Reading a nanobody interface on thioredoxin-related transmembrane protein 2

The target is thioredoxin-related transmembrane protein 2, or possibly just one domain of it. Its site lies in two stretches of loop that mix small polar, hydrophobic and positively charged side chains.

Target sequence: GSSGSSGYIKYFNDKTIDEELERDKRVTWIVEFFANWSNDCQSFAPIYADLSLKYNCTGLNFGKVDVGRYTDVSTRYKVSTSPLTKQLPTLILFQGGKEAMRRPQIDKKGRAVSWTFSEENVIREFNLNELSGPSSG

Starting nanobody: EVQLVESGGGLVQTGDSLRLSCAASGSDIAGVIVAWFRQAPGKQRELVARVVTDDDIDYADFAKVRFTISRDTAKQTVYLQMSSLRPEDTAVYYCAVEKDGKDYWGQGTQVTVSS

The predicted pose of the binder on its target:
Amino acid sequence: GSSGSSGYIKYFNDKTIDEELERDKRVTWIVEFFANWSNDCQSFAPIYADLSLKYNCTGLNFGKVDVGRYTDVSTRYKVSTSPLTKQLPTLILFQGGKEAMRRPQIDKKGRAVSWTFSEENVIREFNLNELSGPSSG
Amino acid sequence: EVQLVESGGGLVQTGDSLRLSCAASGSDIAGVIVAWFRQAPGKQRELVARVVTDDDIDYADFAKVRFTISRDTAKQTVYLQMSSLRPEDTAVYYCAVEKDGKDYWGQGTQVTVSS
């Protein structure tokens, strides 16, 4: 779809994230869980914005939610906002309204597995080329 | 309930070394995230060093060369070895542990570095 603004990222609050994920289960969502105080989130923001411009389409939408502000979302989606952890940002892919994957991954001991939030890594590991359109080699 | 008590702070001179200790009780610190933070007067609390896993240790830029975080699980103690101290290192130093989604903080120990 087209937009009259620079943003292709839907900003969620604590109520709308659940609503939008359930509204049309044919739509795949990628959602960034962030906090404004996190330098890693600040560094990722332009990359995520660029990815949304390149890959947003009818079947693949981009969202973000401020878990520093909406802490109940942090609990519901199991994204720690603790300054001791390295879980911000977290990207979660939702298919059919259900979490299909996330980065960084959480290991068996509950710790975030180190993962670089680069454009290339997001495209490759979230399979954005496949999700955003028909196969066209 | 994790309880943390910092010690080892004090008044030192520029260039001195100092080792801070953080005694943990109430739960095993093996395999949990441990960290040191500091807060200077009028400033926000900032990370000094953090052990996420045995192989994943983060240091703030000011600490990368001069400070070393470690833990001794037999003694249930977290350490911060500080060297080449500068007046800018003057702050209250806090030990912190994250376990099962909860953060636990010590009361802090004052480090003052005279010029």

Every structure and binding effect here is a computed prediction and may be mistaken. Numbering runs sequentially along each chain, without an antibody scheme. Each candidate is made from the best design so far, called the parent, and compared with it. Mutations are always in the binder.

Binder Asp58, in CDR2, forms a salt bridge with target Lys86. What happens with leucine in place of Asp58?

Prediction: Computed binding goes down, and no reliable pose emerges. Leucine cannot pair with lysine's charge, so the lost salt bridge is the likely cause.

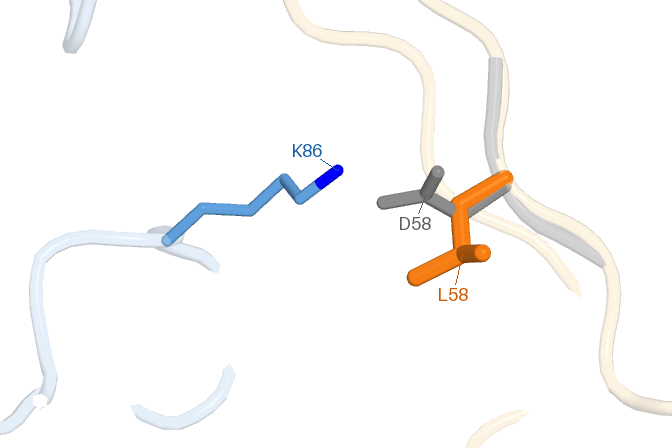
Leucine at 58 near target Lys86, overlaid on the parent's pose, with old side chains gray, new ones orange and target residues blue. These views use one predicted model apiece and draw its polar contacts as dashes; the discussion ignores those that don't recur across predictions.

What about tyrosine in place of Arg50, with isoleucine in place of Thr53? In CDR2, Arg50 hydrogen-bonds to the backbone of target Pro83 and rests against Leu84 and Lys86, while Thr53 grazes target Arg111.

Prediction: This candidate is a poorer predicted binder, with uncertain placement. A rigid ring may not reproduce arginine's reach to the backbone, though either mutation could be responsible.

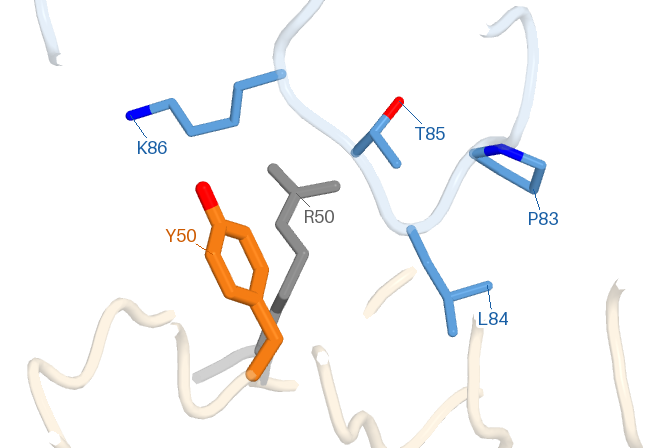
Tyrosine at 50 on the parent's pose, beside target Pro83 through Lys86.

Gly31, in CDR1, brushes target Arg111, and Asp56, in CDR2, makes another salt bridge to target Lys86. How does the binder fare with tryptophan in place of Gly31 and isoleucine in place of Asp56?

Prediction: Computed binding falls, and the pose is unresolved. Added bulk and a lost charge pair are both plausible causes.

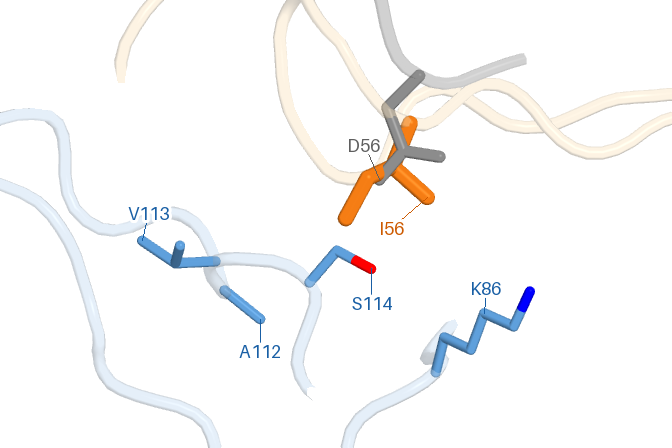
Isoleucine at 56 with target Lys86, Ala112, Val113 and Ser114.

Suppose we put glutamate in place of Thr53, at the edge of target Arg111, and leucine in place of Ala96, a CDR3 residue lying against target Leu84. What follows?

Prediction: The result is a poorer predicted binder that has no dependable pose. Leucine may crowd the space Leu84 occupies, but the glutamate could also contribute.

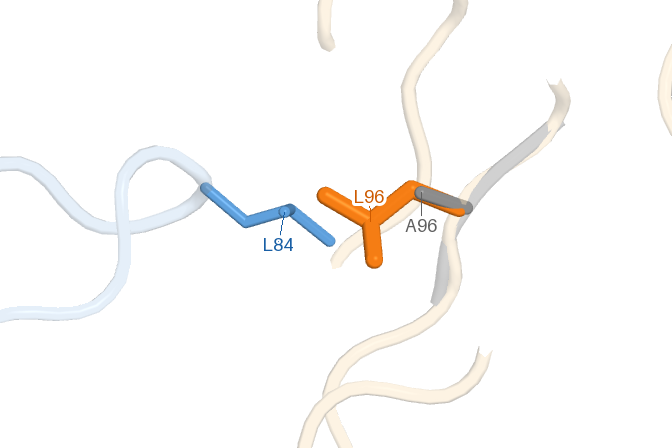
Leucine at 96 on the parent's pose, beside target Leu84.

Ile33, in CDR1, contacts target Leu84 and Thr85, and Val52, in CDR2, contacts target Lys86. What comes of valine in place of Ile33, glutamate in place of Val52 and, again, glutamate in place of Thr53 near target Arg111?

Prediction: Computed binding goes down, with no trustworthy placement. Acids near a basic site look attractive, but these may trade away packing or crowd CDR2's existing aspartates.

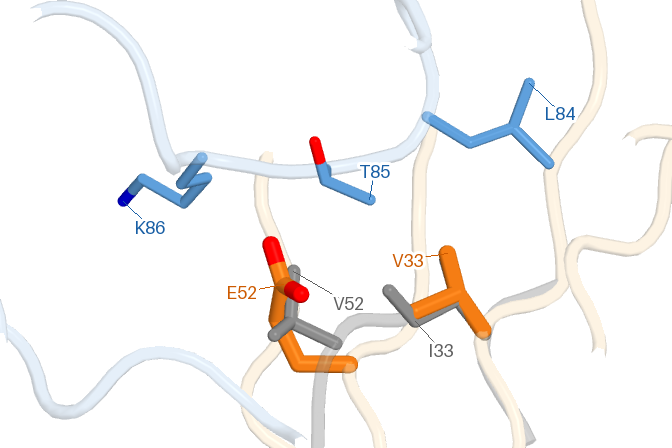
Valine at 33 and glutamate at 52 on the parent's pose, with target Leu84, Thr85 and Lys86.

The parent is still the starting design. What does aspartate in place of Gly31, which only skims target Arg111, do on its own?

Prediction: It gives a better predicted binder, which becomes the parent. Asp31 forms a salt bridge with target Lys109. This acid probably helps because it reaches a new partner without sacrificing a useful side chain.

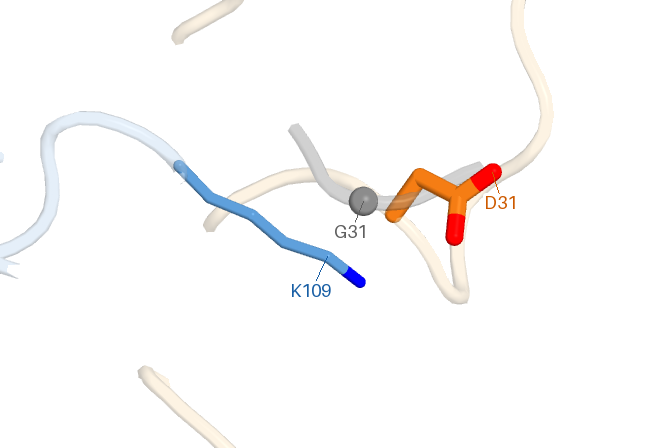
Aspartate at 31 with target Lys109.

Ile33 now lies against target Leu84, Thr85 and Arg111, and Asp103, in CDR3, hydrogen-bonds to target Ser82. What is the effect of tryptophan in place of Ile33 and leucine in place of Asp103?

Prediction: Computed binding drops sharply, and the pose becomes uncertain. Tryptophan may be too large here, and leucine's side chain cannot hydrogen-bond to serine.

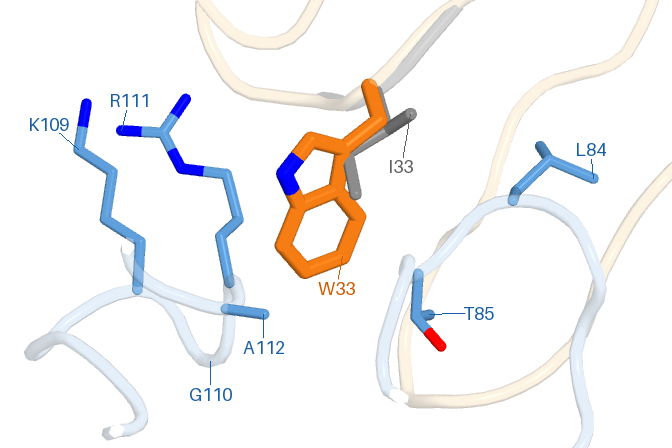
Tryptophan at 33 on the parent's pose, with target Leu84, Thr85 and Lys109 through Ala112.

How about serine in place of Ala35, leucine in place of Val52 and leucine in place of Lys99? Ala35, in CDR1, just reaches target Leu84, Val52 now only brushes target Arg111 and Ala112, and Lys99, in CDR3, has no lasting contact.

Prediction: This is a much poorer predicted binder, with no settled pose. The parent's faint contacts at these positions do not explain the loss.

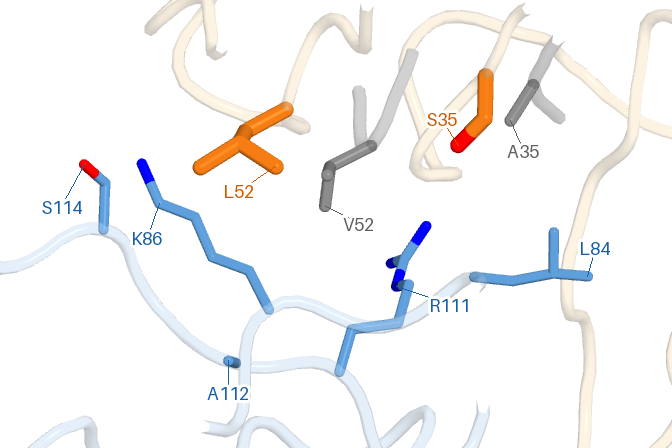
Leucine at 52 and serine at 35, with target Leu84, Lys86, Arg111, Ala112 and Ser114.

Now take leucine in place of Val52 with serine in place of Thr53, both CDR2 residues lightly touching target Arg111. Which way does this pair go?

Prediction: Computed binding goes up, and both mutations are carried forward. Leu52 settles against target Lys86, while Ser53 still grazes Arg111. Binder Asp56 exchanges its Lys86 salt bridge for a hydrogen bond to target Ser114, and the backbone of binder Asp31 bonds to Arg111. Leucine may suit lysine's hydrocarbon stem, but it also appeared in the previous candidate, so its company evidently matters.

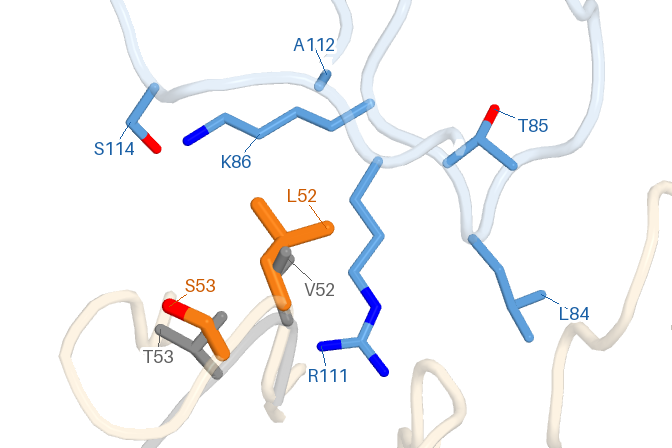
Leucine at 52 and serine at 53, with target Leu84, Thr85, Lys86, Arg111, Ala112 and Ser114.

Arg50 bonds to the backbone of target Pro83 and contacts Leu84 and Lys86, close to that lysine's like charge. What happens with lysine in place of Arg50?

Prediction: Computed binding goes down steeply, and no clear pose remains. Positive charge alone is apparently not enough. Arginine's longer reach and flat, hydrogen-bonding tip probably matter.

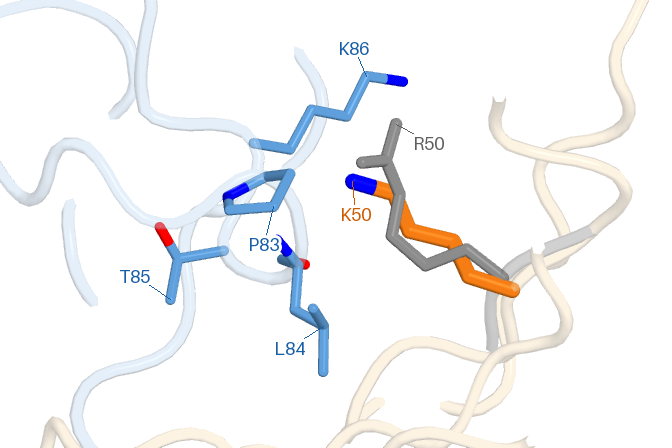
Lysine at 50 on the parent's pose, beside target Pro83 through Lys86.

What if arginine moves along CDR2, with tyrosine in place of Arg50 and arginine in place of Leu52? Both old residues lean on target Lys86, and Arg50 makes the Pro83 backbone bond.

Prediction: The candidate is a far poorer predicted binder and cannot be placed reliably. It gives up Arg50 and probably sets a positive charge against Lys86 where leucine fitted.

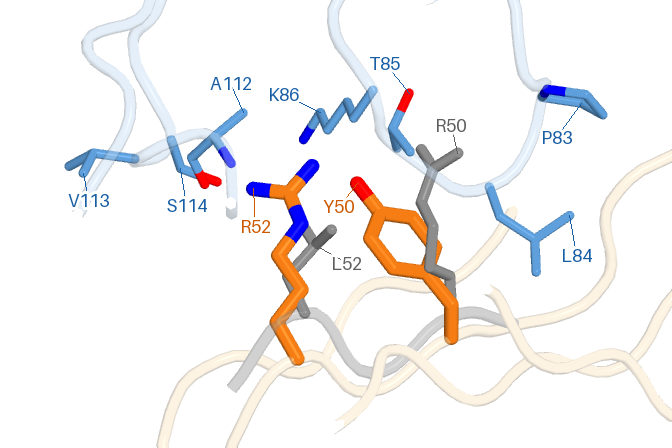
Arginine at 52 and tyrosine at 50 on the parent's pose, with target Pro83 through Lys86 and Ala112 through Ser114.

Ala30, in CDR1, grazes target Arg111, while Asp58 both touches target Lys86 and pairs with its charge. What do serine in place of Ala30 and phenylalanine in place of Asp58 bring?

Prediction: Computed binding falls a long way, leaving the pose in doubt. Serine's share is unknown, but the result fits the earlier leucine at 58: a hydrophobic group seems no substitute for this salt bridge.

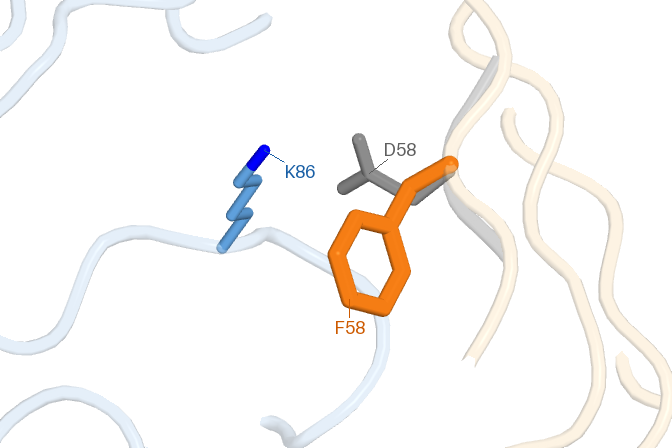
Phenylalanine at 58 on the parent's pose, beside target Lys86.

Consider glutamate in place of Asp54 and histidine in place of Glu98. Asp54, in CDR2, makes no consistent contact, and Glu98, in CDR3, sits against target Leu84 and Thr85. How does this compare?

Prediction: It is a better predicted binder and the new parent. His98 keeps both contacts, and Glu54 stays clear of the target. Binder Ile33 gains contact with target Arg111, while Asp31 loses its backbone bond there. A largely neutral ring may suit this uncharged patch better than an acid, though neither mutation is tested alone.

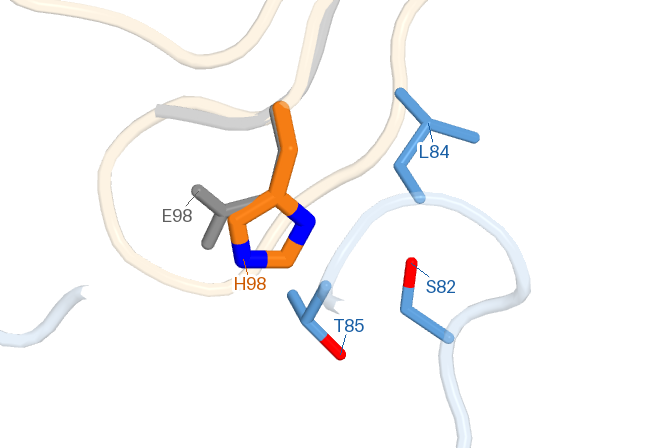
Histidine at 98 with target Ser82, Leu84 and Thr85.

In CDR1, Ala30 skims target Arg111, and Ile33 meets target Leu84, Thr85 and Arg111. What results from serine in place of Ala30 and phenylalanine in place of Ile33?

Prediction: Computed binding goes down. Ser30 has no stable contact, and Phe33 keeps isoleucine's partners. Binder Ala35 gains contact with target Leu84 and His98 bonds to target Ser82, but Asp56 loses its hydrogen bonds to target Ser114. The larger ring may shift the binder away from that second loop.

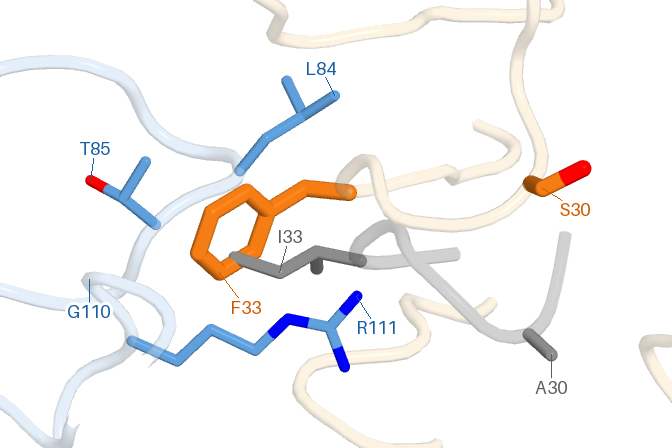
Phenylalanine at 33 and serine at 30, with target Leu84, Thr85, Gly110 and Arg111.

In this parent, Asp31 only lightly touches target Lys109 and Arg111, while His98 covers target Leu84 and Thr85. What about glycine in place of Asp31 and tyrosine in place of His98?

Prediction: A poorer predicted binder results. Gly31 makes a backbone bond to Arg111, and Tyr98 adds target Ser82 to its contacts. However, binder Asp56 lets go of target Ser114, and framework Trp105 leaves Leu84. Those losses, along with the missing acid, may outweigh the gains.

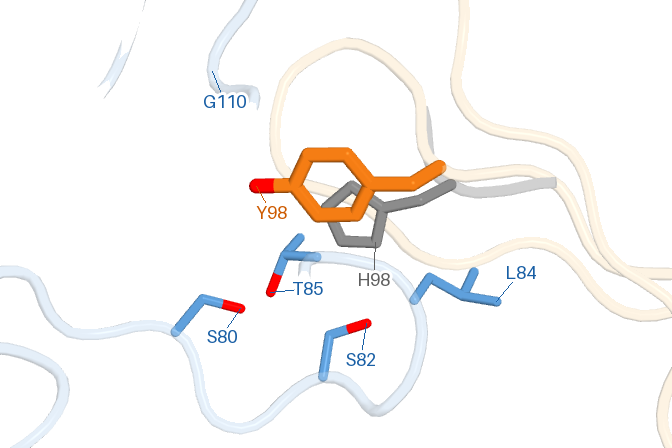
Tyrosine at 98 with target Ser80, Ser82, Leu84, Thr85 and Gly110.

Ala96 and Asp103 both touch target Leu84, and Asp103 also bonds to target Ser82. How do serine in place of Ala96 and phenylalanine in place of Asp103 perform?

Prediction: Computed binding is much lower, without a credible pose. The pair puts a polar group beside leucine and removes serine's hydrogen-bond partner, and either could be costly.

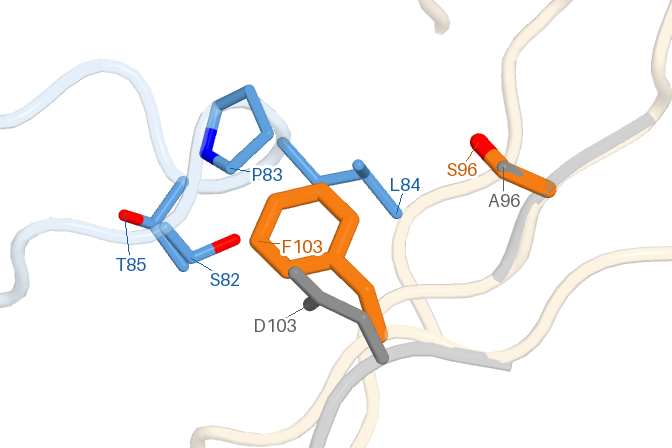
Phenylalanine at 103 and serine at 96 on the parent's pose, with target Ser82 through Thr85.

Val32, in CDR1, brushes target Arg111, while Ala35 and the CDR3 residue Gly101 have no regular contact. What do we get from alanine in place of Val32, serine in place of Ala35 and aspartate in place of Gly101?

Prediction: Computed binding rises, and all three mutations pass into the parent. Ser35 just reaches target Leu84, and the other two make no steady contact. Binder Asp31 now rests against target Lys109, while Ile33 loses Leu84 and Arg111. These contacts do not clearly explain the gain, which might involve loop shape.

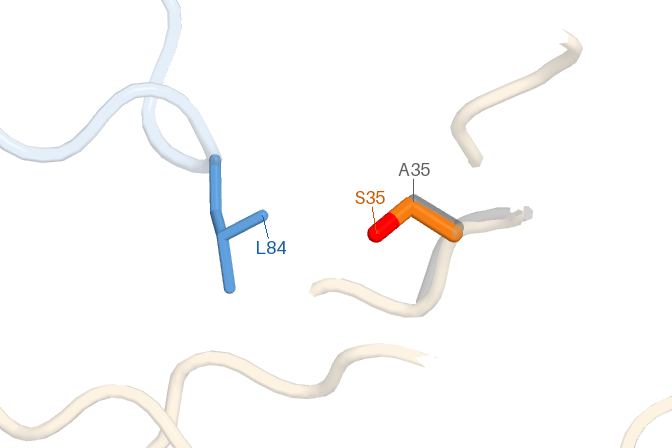
Serine at 35 with target Leu84.

Asp31 has a salt bridge with target Lys109, and Arg50 bonds to the target's Pro83 backbone and touches Lys86. What happens with asparagine in place of Asp31 and asparagine in place of Arg50?

Prediction: This is a much poorer predicted binder. Asn31 has no persistent contact, and Asn50 bonds to the backbone of target Leu84 instead. Binder Ile33 and Ser35 gain contact with Leu84, but Asp56 loses target Ser114 entirely. Short, neutral amides seem to supply neither the charge nor the reach that held both loops.

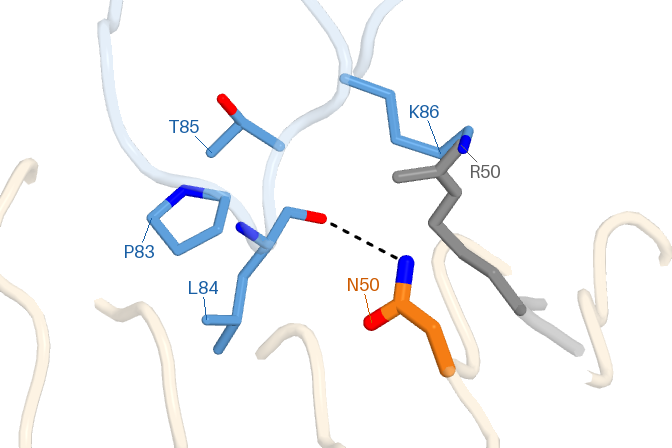
Asparagine at 50 with target Pro83 through Lys86.

The best design overall is the parent of that last candidate. It carries the mutations Asp31, Ala32, Ser35, Leu52, Ser53, Glu54, His98 and Asp101, and is a far better predicted binder than the start, with a confidently modelled interface.

Final nanobody: EVQLVESGGGLVQTGDSLRLSCAASGSDIADAIVSWFRQAPGKQRELVARVLSEDDIDYADFAKVRFTISRDTAKQTVYLQMSSLRPEDTAVYYCAVHKDDKDYWGQGTQVTVSS

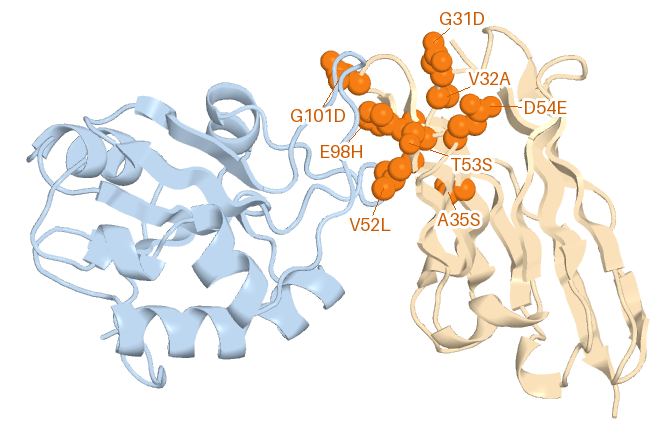
The whole final complex, with the target pale blue, the binder pale orange and side chains that differ from the start as orange spheres.

What does this target want from a binder? The predictions favor a snug seat for target Leu84, built from binder Ala96, His98, Asp103 and the framework aromatics Phe37 and Trp105, with Ile33 against neighboring target Thr85. They favor arginine at binder position 50 to reach the target's Pro83 backbone, and leucine at 52 along target Lys86. They also favor aspartates with specific partners: binder Asp58 with target Lys86, Asp31 with Lys109, Asp56 with Ser114 and Asp103 with Ser82.

The predictions argue against replacing Arg50, even with lysine, and against trading those aspartates for hydrophobic residues. Candidates with aromatic rings at 33, charges at 52, or leucine or serine at 96 also fare worse, although always alongside other mutations. Finally, they favor keeping hold of both target loops, since extra contacts around Leu84 never make up for the losses in candidates that release Ser114.